# Minibinder design against a Neisseriales HTH luxR-type domain-containing protein

Target sequence: MLKSKIGFYNYVRFMSNLLSEYCIFTKKFKSNHNIIIVNLDMKILCITNPEFFTRYNAGFEENSNLFDCLKHLPLMDKKSEIYTNLIISKKVQGYFIAQDLDGSSGHLIDRVYLSPIMDENQELVGIELECISMAGLPIINILDEEKDYQLHFPTLTKREYEIAVLKYLGKTDREISEILSTKGSPVSDKTIASIVYNQLYRKLDVHNKSDLIKKIHNSGMDKFIPKSLIASNQLIVFSTLDLS

Starting binder sequence: NEEVIFAQMVFVFSQMLEDGLENLDDEEFKKKYREYVKKLEKTFGIKVSEEEVEEALKILDEFS

A model of the two together, with the target as the first chain:
């Protein structure tokens, strides 16, 4: 079936119909979620809560190209990562978007997931973007000073906490090294790896990455975001979440 | 490599189907296929090697 031109046309027609049915389901049963569904060309097929998405000033509408709508946001500097990691490797891509509200000192923080929509044979059919507003959560805190870290997480240094949050967000040791060095805290990827293995695993009593992620989530560390990792009008990006 | 070739073909066939290009002869098909691979490159800011394009077209020829 999939090895002939006719077979491939029939397959992509089947994929298009399946994705259309998923859009109908999503609009009917997930209307309280902030979801955009796109096909593999990044064409928007459905938007569940369009008033939520006006916050990005992107002009989202059905049949528009998602990347064209988002061209003014730093998220779209990640187009090739979306192709490589999401479309080819079928791995959920996760981001934080931080924006100033009306030029105030306040920050709008949204968690954004790009997830593969797959058929029963684990073949990619489309992409689901979901946004979760962090600004409406009463427990989101931005840690500003070293004593704030010690009050909430007394066993971790500021650097260790920053690394733990970035690991939770799916960053590699090299990506963490680059992020922290760009923000004026130079550090090698080997030093990051050493801190994870010799400090984070020990201090949090875990033995592997999966348990580290679980510990961070269960302790609520993901709800206390270091200000050093958030800059006005910049994207905090993580590229991969394991959904085992 | 099989996942890369499969994703390339799915993108191109989906776009050609949407544009009503499903009844082309072999020569016209290969010409349009290469055009839509360039659309894939532009959409995601990637490069698709000539070897990957020719591999996909060879697979389709073997089972035509």
């Amino acid at each position: 079936m999939l090895k002939s031109k006719i077979g491939f046309y029939n397959y992509v027609r089947f994929m298009s119909n399946l994705l259309s049915e998923y859009c109908i389901f999503t609009k009917k049963f997930k209307s309280n979620h902030n979801i955009i569904i796109v096909n593999l060309d990044m064409k928007i097929l459905c938007i569940t809560n369009p008033e939520f998405f006006t916050r990005y000033n992107a002009g989202f509408e059905e049949n528009s190209n998602l990347f064209d709508c988002l061209k003014h946001l730093p998220l779209m500097d990640k187009k090739s990562e979306i192709y490589t990691n999401l479309i080819i490797s079928k791995k959920v891509q996760g981001y934080f978007i931080a924006q100033d509200l009306d030029g105030s000192s306040g920050h709008l923080i949204d968690r954004v997931y790009l997830s593969p929509i797959m058929d029963e044979n684990q073949e990619l059919v489309g992409i689901e973007l979901e946004c979760i507003s962090m600004a409406g959560l009463p427990i989101i805190n931005i840690l500003d000073e070293e004593k704030d870290y010690q009050l909430h997480f007394p066993t971790l240094t500021k650097r260790e906490y920053e690394i733990a949050v970035l690991k939770y967000l799916g960053k590699t040791d090299r990506e963490i090294s680059e992020i922290l060095s760009t923000k004026g805290s130079p550090v090698s990827d080997k030093t990051i790896a050493s801190i994870v293995y010799n400090q984070l695993y020990r201090k949090l009593d875990v033995h592997n990455k999966s348990d580290l992620i679980k510990k961070i989530h269960n302790s609520g560390m993901d709800k206390f975001i270091p200000k050093s990792l958030i800059a006005s009008n910049q994207l905090i990006v993580f590229s991969t979440l394991d959904l085992s | 490599n099989e996942e890369v070739i499969f994703a390339q073909m799915v993108f191109v066939f989906s776009q050609m189907l949407e544009d009503g290009l499903e009844n082309l002869d072999d020569e016209e098909f290969k010409k349009k296929y290469r055009e839509y691979v360039k659309k894939l490159e532009k959409t995601f800011g990637i490069k698709v090697s000539e070897e990957e394009v020719e591999e996909a077209l060879k697979i389709l020829d073997e089972f035509s």

The site on this HTH luxR-type protein is largely helical. The binder, a 64-residue design with three helices, lays its first helix across target Phe8, Tyr9 and Val12 and alongside the loop carrying target Asp41. Its second helix reaches target Met42, Phe67, Tyr83 and Ile87. All structures and binding outcomes here are computed rather than measured. Each mutant is built on, and compared with, the best design so far, called the incumbent.

## Mutant 1

Changing glutamate 3 to leucine, glutamine 15 to alanine and isoleucine 46 to methionine is expected to reduce affinity sharply. In the binder's first helix, Ala15 cannot keep glutamine's hydrogen bond to target Asp41, while position 3 still only grazes target Ile88. Binder Met46, in a loop, sits more loosely against target Ser80 and Tyr83 than isoleucine does. Either loss could contribute.

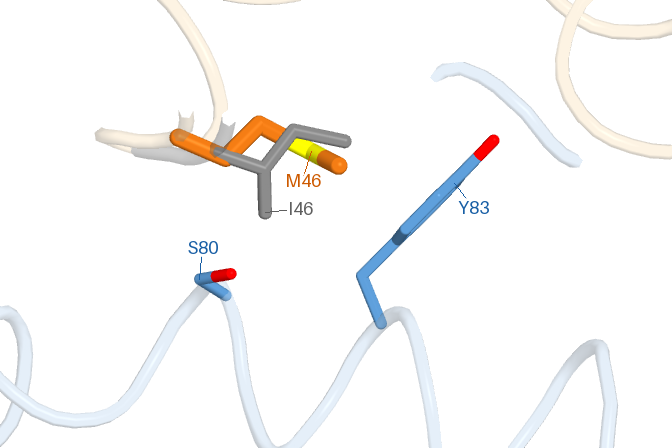
Isoleucine 46 to methionine near target Ser80 and Tyr83, with the old side chain gray, the new one orange and target residues blue. In every panel, a dashed line is a polar contact in that particular model; the text counts only contacts that most of the models share.

## Mutant 2

With phenylalanine 44 to glutamate alone, the binder is far less likely to bind, by the model. The original ring, on the second helix, lies against target Met42, Phe67, Tyr83 and Ile87, whereas the mutant finds no reliable binding position. Forcing a carboxylate into this hydrophobic pocket is the probable cause.

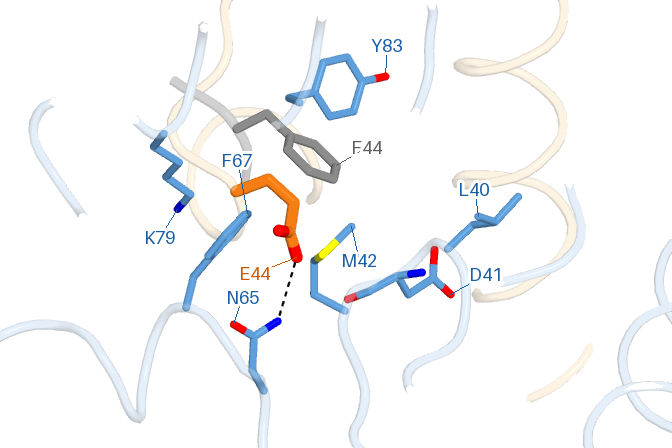
Phenylalanine 44 to glutamate, with target Met42, Phe67 and Tyr83.

## Mutant 3

Glutamate 18 to aspartate, glutamate 22 to arginine and leucine 40 to threonine together bring a large drop in predicted affinity. In the incumbent, binder Glu18 and Glu22 form salt bridges with target Lys43 and Arg13, respectively, and binder Leu40 rests on target Tyr83. The mutant cannot be placed with confidence. A shorter acid, a reversed charge and a smaller, more polar side chain are all plausible culprits.

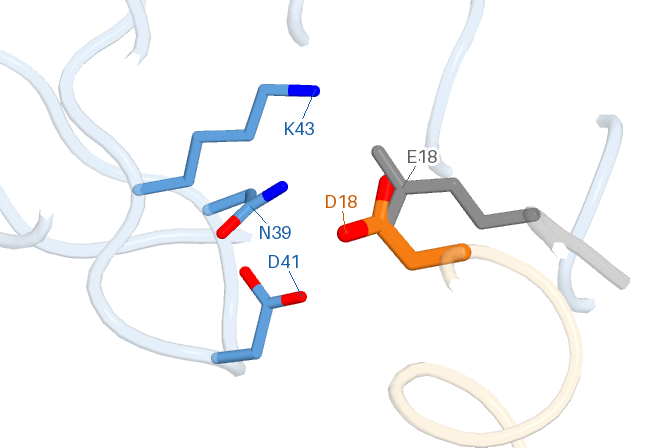
Glutamate 18 to aspartate, with target Asn39, Asp41 and Lys43.

## Mutant 4

Combining glutamine 15 to arginine, phenylalanine 29 to tyrosine and phenylalanine 44 to methionine is expected to reduce affinity greatly. Binder Arg15 trades a hydrogen bond for a salt bridge with target Asp41, and binder Tyr29 stays against target Lys5. However, binder positions 43 and 44 both lose touch with target Phe67. Flexible methionine may fill the pocket less well than a ring, though it is not tested alone.

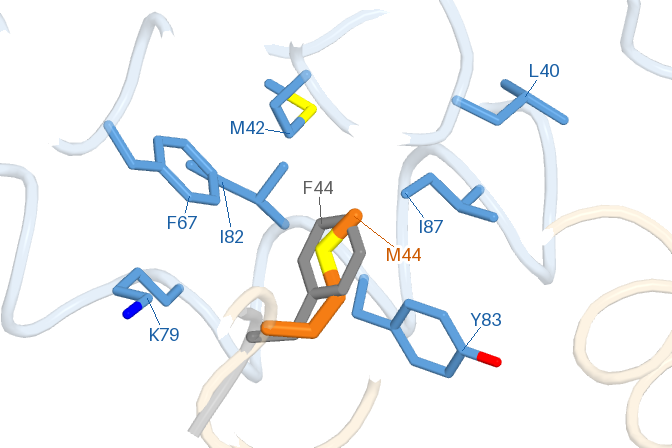
Phenylalanine 44 to methionine, with target Met42, Phe67, Tyr83 and Ile87.

## Mutant 5

Valine 4 to alanine, valine 10 to alanine and leucine 21 to isoleucine make binding less likely, by the model. Both alanines remove hydrophobic bulk from the first helix: binder position 4 pulls back from target Ile88, and position 10 touches target Phe8 instead of Met15. Binder Ile21 preserves the backbone hydrogen bond to target Tyr9, so thinner packing is the more apparent explanation.

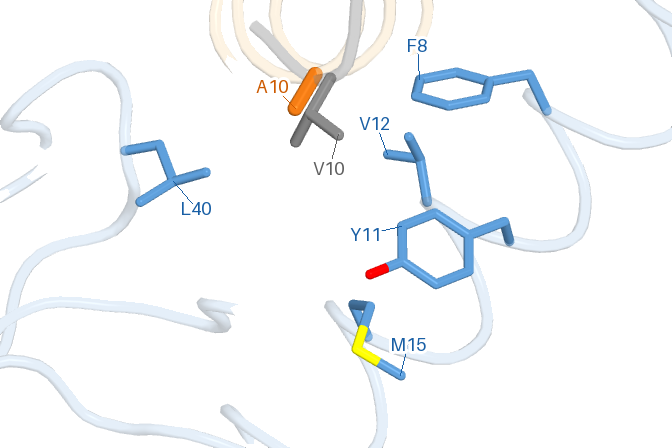
Valine 10 to alanine, with target Phe8, Tyr11 and Met15.

## Mutant 6

Predicted affinity falls steeply with alanine 7 to leucine, glutamate 18 to serine and leucine 40 to alanine. Binder Leu7 makes firmer contact with target Ile88, but binder Ser18 gives up the salt bridge to target Lys43, and binder Ala40 no longer reaches target Tyr83. Binder Gln15 also loses its hydrogen bond to target Asp41. These losses appear to outweigh the added packing.

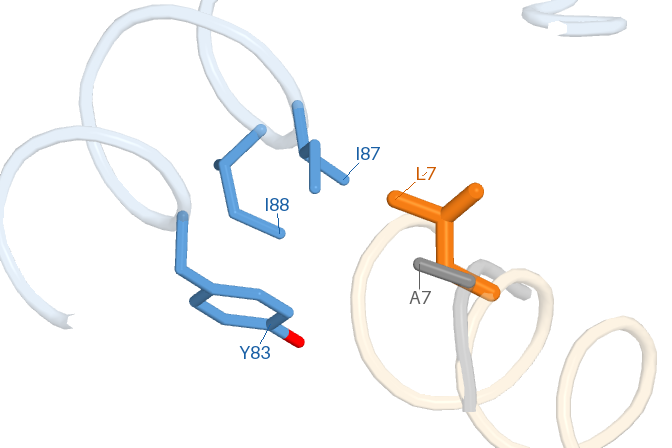
Alanine 7 to leucine, with target Tyr83, Ile87 and Ile88.

## Mutant 7

Valine 4 to glutamate, phenylalanine 11 to tyrosine and lysine 30 to glutamate are together expected to enhance affinity. Binder Tyr11 still lies on target Asp41, now hydrogen-bonds to it and also reaches target Leu40, although binder Gln15 loses its own bond to Asp41. Binder Glu4 retains contact with target Ile88, and position 30 has no lasting target contact in either form. The tyrosine hydroxyl suits an acidic partner and may explain the gain, but it is not isolated. All three substitutions carry forward in the new incumbent.

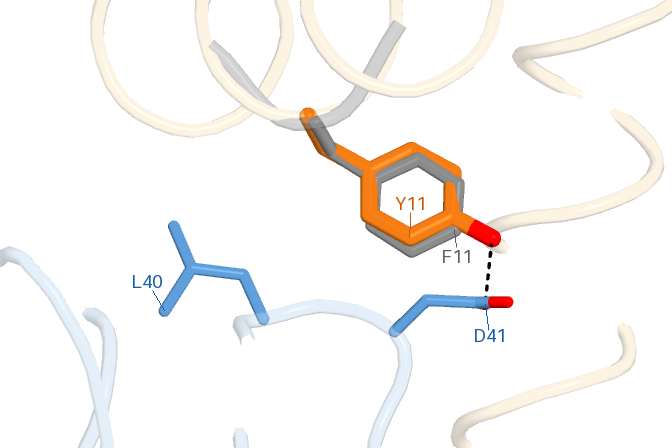
Phenylalanine 11 to tyrosine, with target Leu40 and Asp41.

## Mutant 8

Phenylalanine 13 to proline leaves the design much less likely to bind, by the model. The binder's ring spans target Lys5, Phe8, Tyr9 and Val12, and no dependable complex emerges without it. Proline removes that broad surface and, lacking a backbone amide hydrogen, probably disrupts the first helix too.

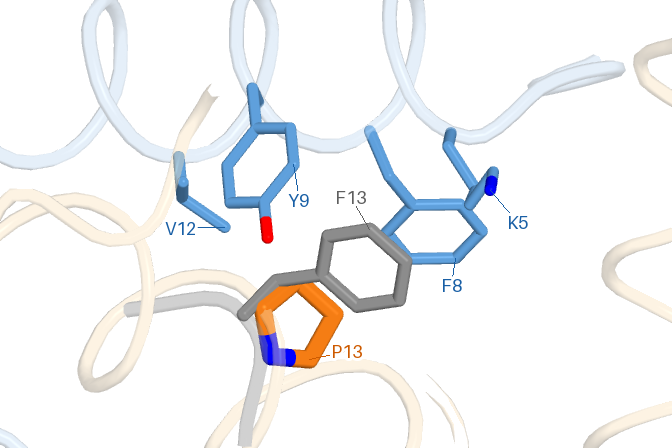
Phenylalanine 13 to proline, overlaid on the earlier design's pose, with target Lys5, Phe8, Tyr9 and Val12.

## Mutant 9

Returning glutamate 4 to valine, along with leucine 17 to threonine and phenylalanine 29 to tryptophan, is expected to reduce affinity severely. The mutant's placement is uncertain, so its contacts cannot be read. Threonine may cover target Tyr9, Val12 and Arg13 poorly compared with leucine, and tryptophan may crowd target Lys5. Valine 4 is compatible with the starting complex, making it a less obvious suspect.

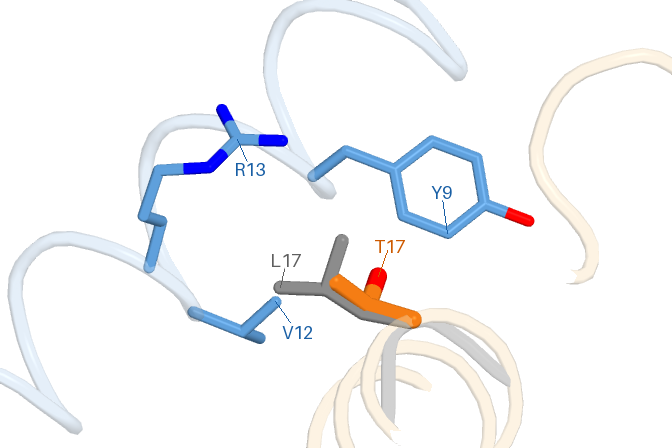
Leucine 17 to threonine, overlaid on the earlier design's pose, with target Tyr9, Val12 and Arg13.

## Mutant 10

Glutamate 3 to valine, serine 14 to valine and leucine 21 to tyrosine make binding far less likely, by the model. Binder Val3 settles against target Ile88, binder Val14 remains on target Val12, and binder Tyr21 keeps the backbone bond to target Tyr9. These contacts do not explain the decline.

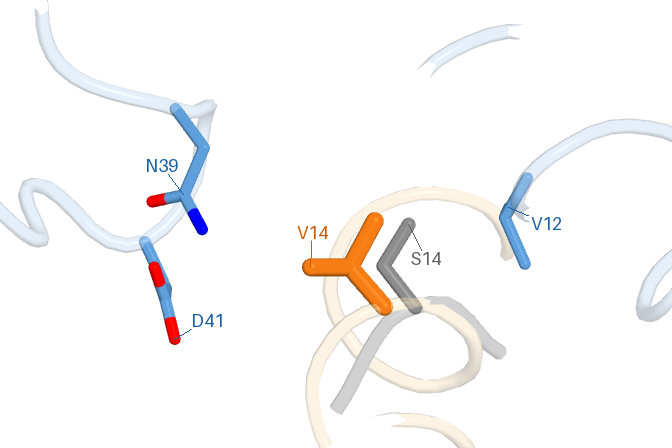
Serine 14 to valine, with target Val12, Asn39 and Asp41.

## Mutant 11

Phenylalanine 63 to tyrosine leaves predicted affinity about the same. Near the end of the binder's third helix, the ring shifts from target Lys3 to Ser4. This peripheral spot seems indifferent to a hydroxyl, and the incumbent stays.

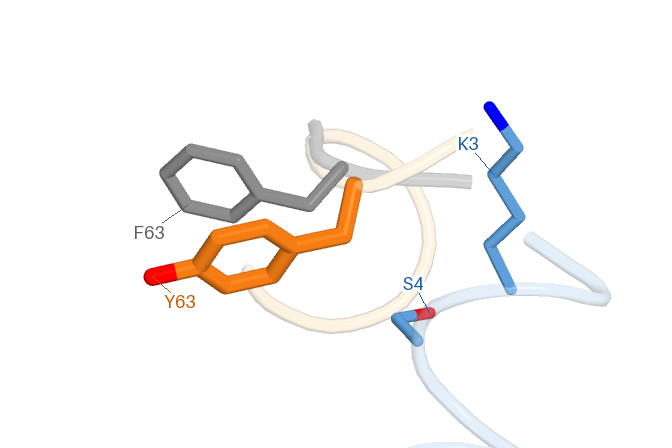
Phenylalanine 63 to tyrosine, with target Lys3 and Ser4.

## Mutant 12

With phenylalanine 6 to glutamate, binding is about as likely as before, by the model. This first-helix position leaves target Phe8 and Tyr11 for Met1 and brings a like charge near target Glu123, while binder Phe63 picks up target Leu2. The new contacts may compensate, or the ring may contribute little. The substitution is not kept.

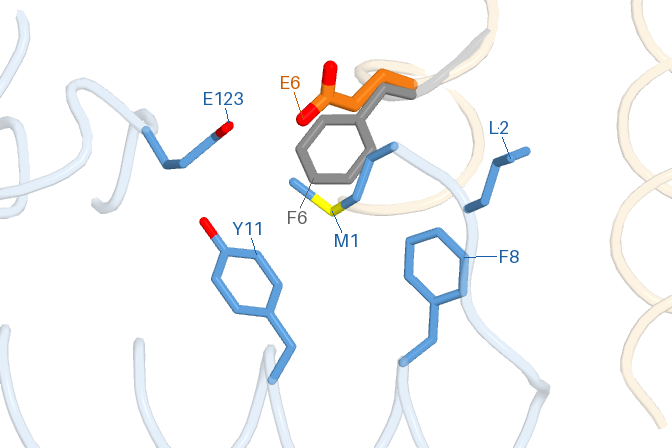
Phenylalanine 6 to glutamate, with target Met1, Phe8, Tyr11 and Glu123.

## Mutant 13

On its own, leucine 17 to isoleucine is expected to reduce affinity. Both side chains touch target Tyr9, Val12 and Arg13, so no missing contact accounts for this. Like the threonine of mutant 9, isoleucine branches next to the backbone, which may suit this helical position less well.

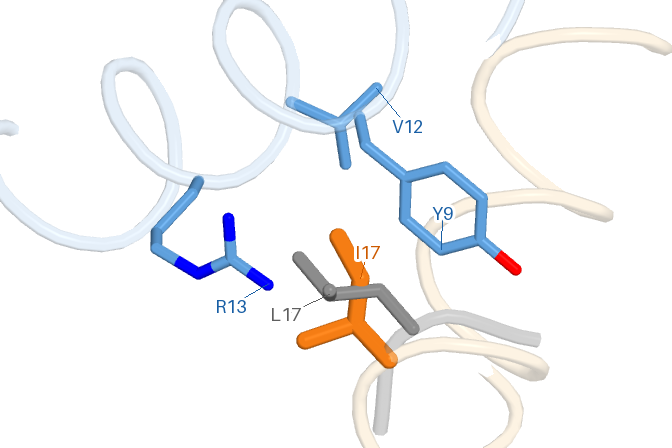
Leucine 17 to isoleucine, with target Tyr9, Val12 and Arg13.

## Mutant 14

Glutamate 3 to tryptophan causes a large fall in predicted affinity. Where glutamate merely brushes target Ile88, the indole lies against target Lys90 and Glu123, so added contact alone does not help. The leucine and valine tried here also belong to poorer mutants, suggesting that the start of the binder's first helix prefers an acid.

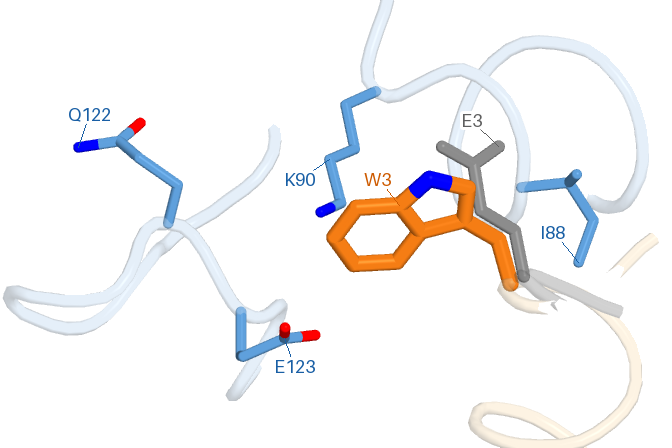
Glutamate 3 to tryptophan, with target Ile88, Lys90 and Glu123.

## Mutant 15

Valine 10 to isoleucine, phenylalanine 13 to tyrosine and aspartate 26 to glutamate are expected to reduce affinity substantially. Binder Ile10 adds contact with target Phe8, but target Lys5 loses its salt bridge to binder position 26 and its packing with binder positions 13 and 29. Releasing that lysine may be the cost, though no single substitution can be blamed.

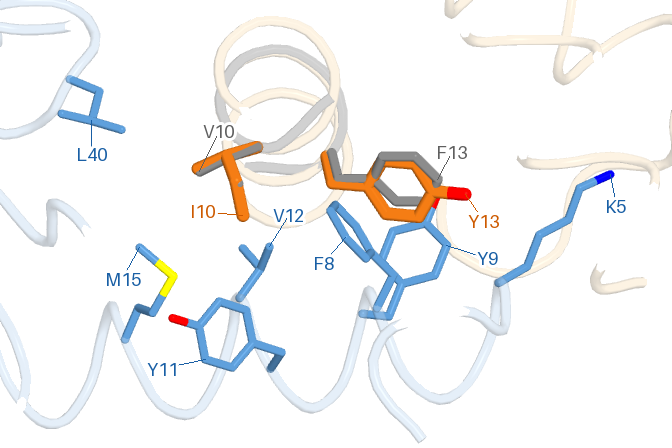
Valine 10 to isoleucine and phenylalanine 13 to tyrosine, with target Lys5, Phe8, Tyr9 and Met15.

## Mutant 16

Glutamine 8 to asparagine, threonine 43 to lysine and phenylalanine 44 to tyrosine make the design more likely to bind, by the model. Binder Asn8 hydrogen-bonds to target Tyr83, which glutamine hardly reaches. Binder Lys43 forms a salt bridge with target Asp41, where threonine offers a hydrogen bond, and stays against target Phe67. Binder Tyr44 keeps the ring's pocket contacts and adds a hydrogen bond to the backbone of target Leu40.

Adding polar partners while preserving packing plausibly outweighs the loss of binder Glu22's salt bridge to target Arg13. The three substitutions share the credit and enter the incumbent together.

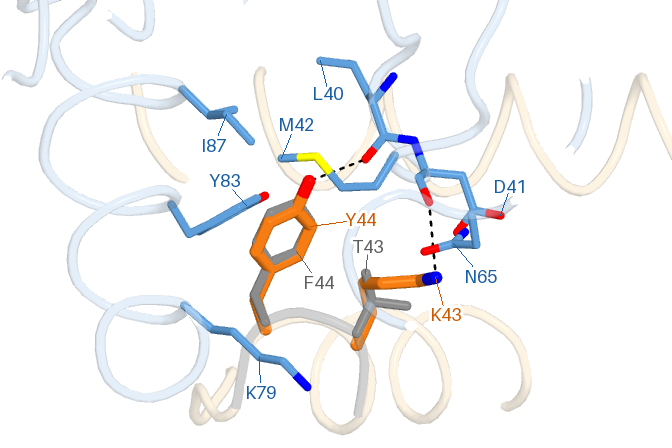
Phenylalanine 44 to tyrosine and threonine 43 to lysine, with target Leu40, Asp41, Met42 and Tyr83.

## Mutant 17

Leucine 57 to phenylalanine is expected to enhance affinity. Neither side chain makes sustained target contact from this position in the third helix. Elsewhere, binder Asp26 gains contact with target Met1 and binder Phe13 leaves target Lys5. The effect is presumably indirect, perhaps through packing within the binder. This mutant becomes the incumbent.

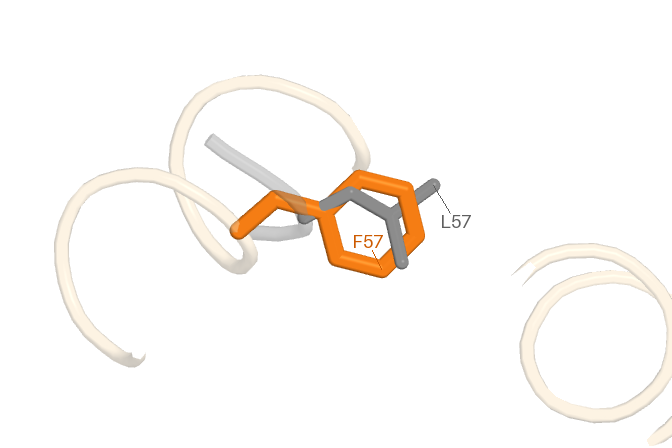
Leucine 57 to phenylalanine, with no target residue close enough to draw.

## Mutant 18

Aspartate 26 to glutamate, lysine 43 to arginine and leucine 60 to isoleucine lower predicted affinity. Binder Arg43 keeps the salt bridge to target Asp41 and adds a hydrogen bond to target Asn65, while binder Ile60 preserves leucine's contacts along target Met1, Ser4, Lys5 and Phe8. As in mutant 15, binder Glu26 fails to pair with target Lys5, hinting that the shorter acid fits better.

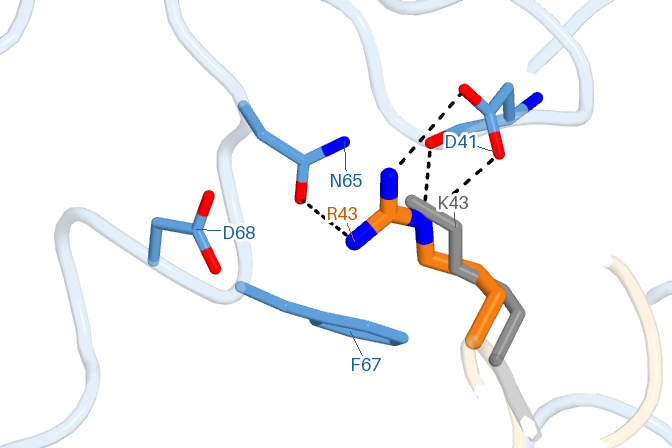
Lysine 43 to arginine, with target Asp41, Asn65 and Phe67.

## The best design and what the target wants

Mutant 17 is the best design overall, carrying the substitutions of mutants 7 and 16 as well as its own. Its interface is modelled with confidence, and it is predicted to bind far better than the starting design.

Final binder sequence: NEEEIFANMVYVFSQMLEDGLENLDDEEFEKKYREYVKKLEKKYGIKVSEEEVEEAFKILDEFS

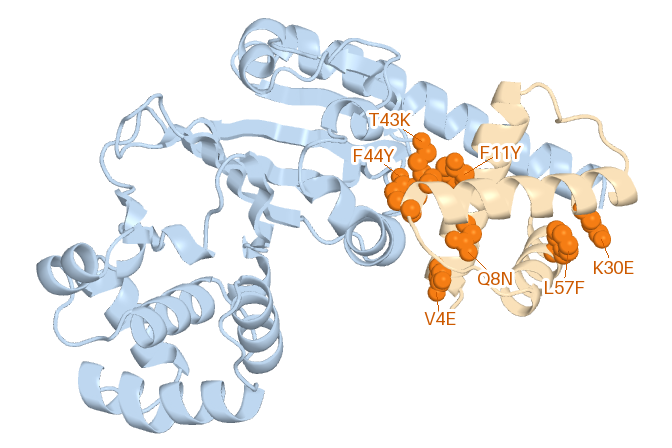
The final complex, with the target pale blue, the binder pale orange and side chains that differ from the start as orange spheres.

The predictions favor an aromatic ring at binder position 44, in the pocket of target Met42, Phe67, Tyr83 and Ile87, with binder Leu40 and Ile46 packing nearby. They also favor binder Phe13 and Leu17 over the target helix bearing Phe8, Tyr9 and Val12, and phenylalanine at binder position 57, away from the interface.

The preferred polar contacts, inferred from combined substitutions, are binder Tyr11 and Lys43 with target Asp41, binder Asn8 with target Tyr83, binder Glu18 with target Lys43, and binder Asp26 with target Lys5. Binder positions 6 and 63 tolerate the changes tried.

The predictions argue against an acid at binder position 44, proline at 13, branching next to the backbone at 17 and bulky hydrophobic groups at 3. Even lengthening or shortening the acids at 18 and 26 deserves caution.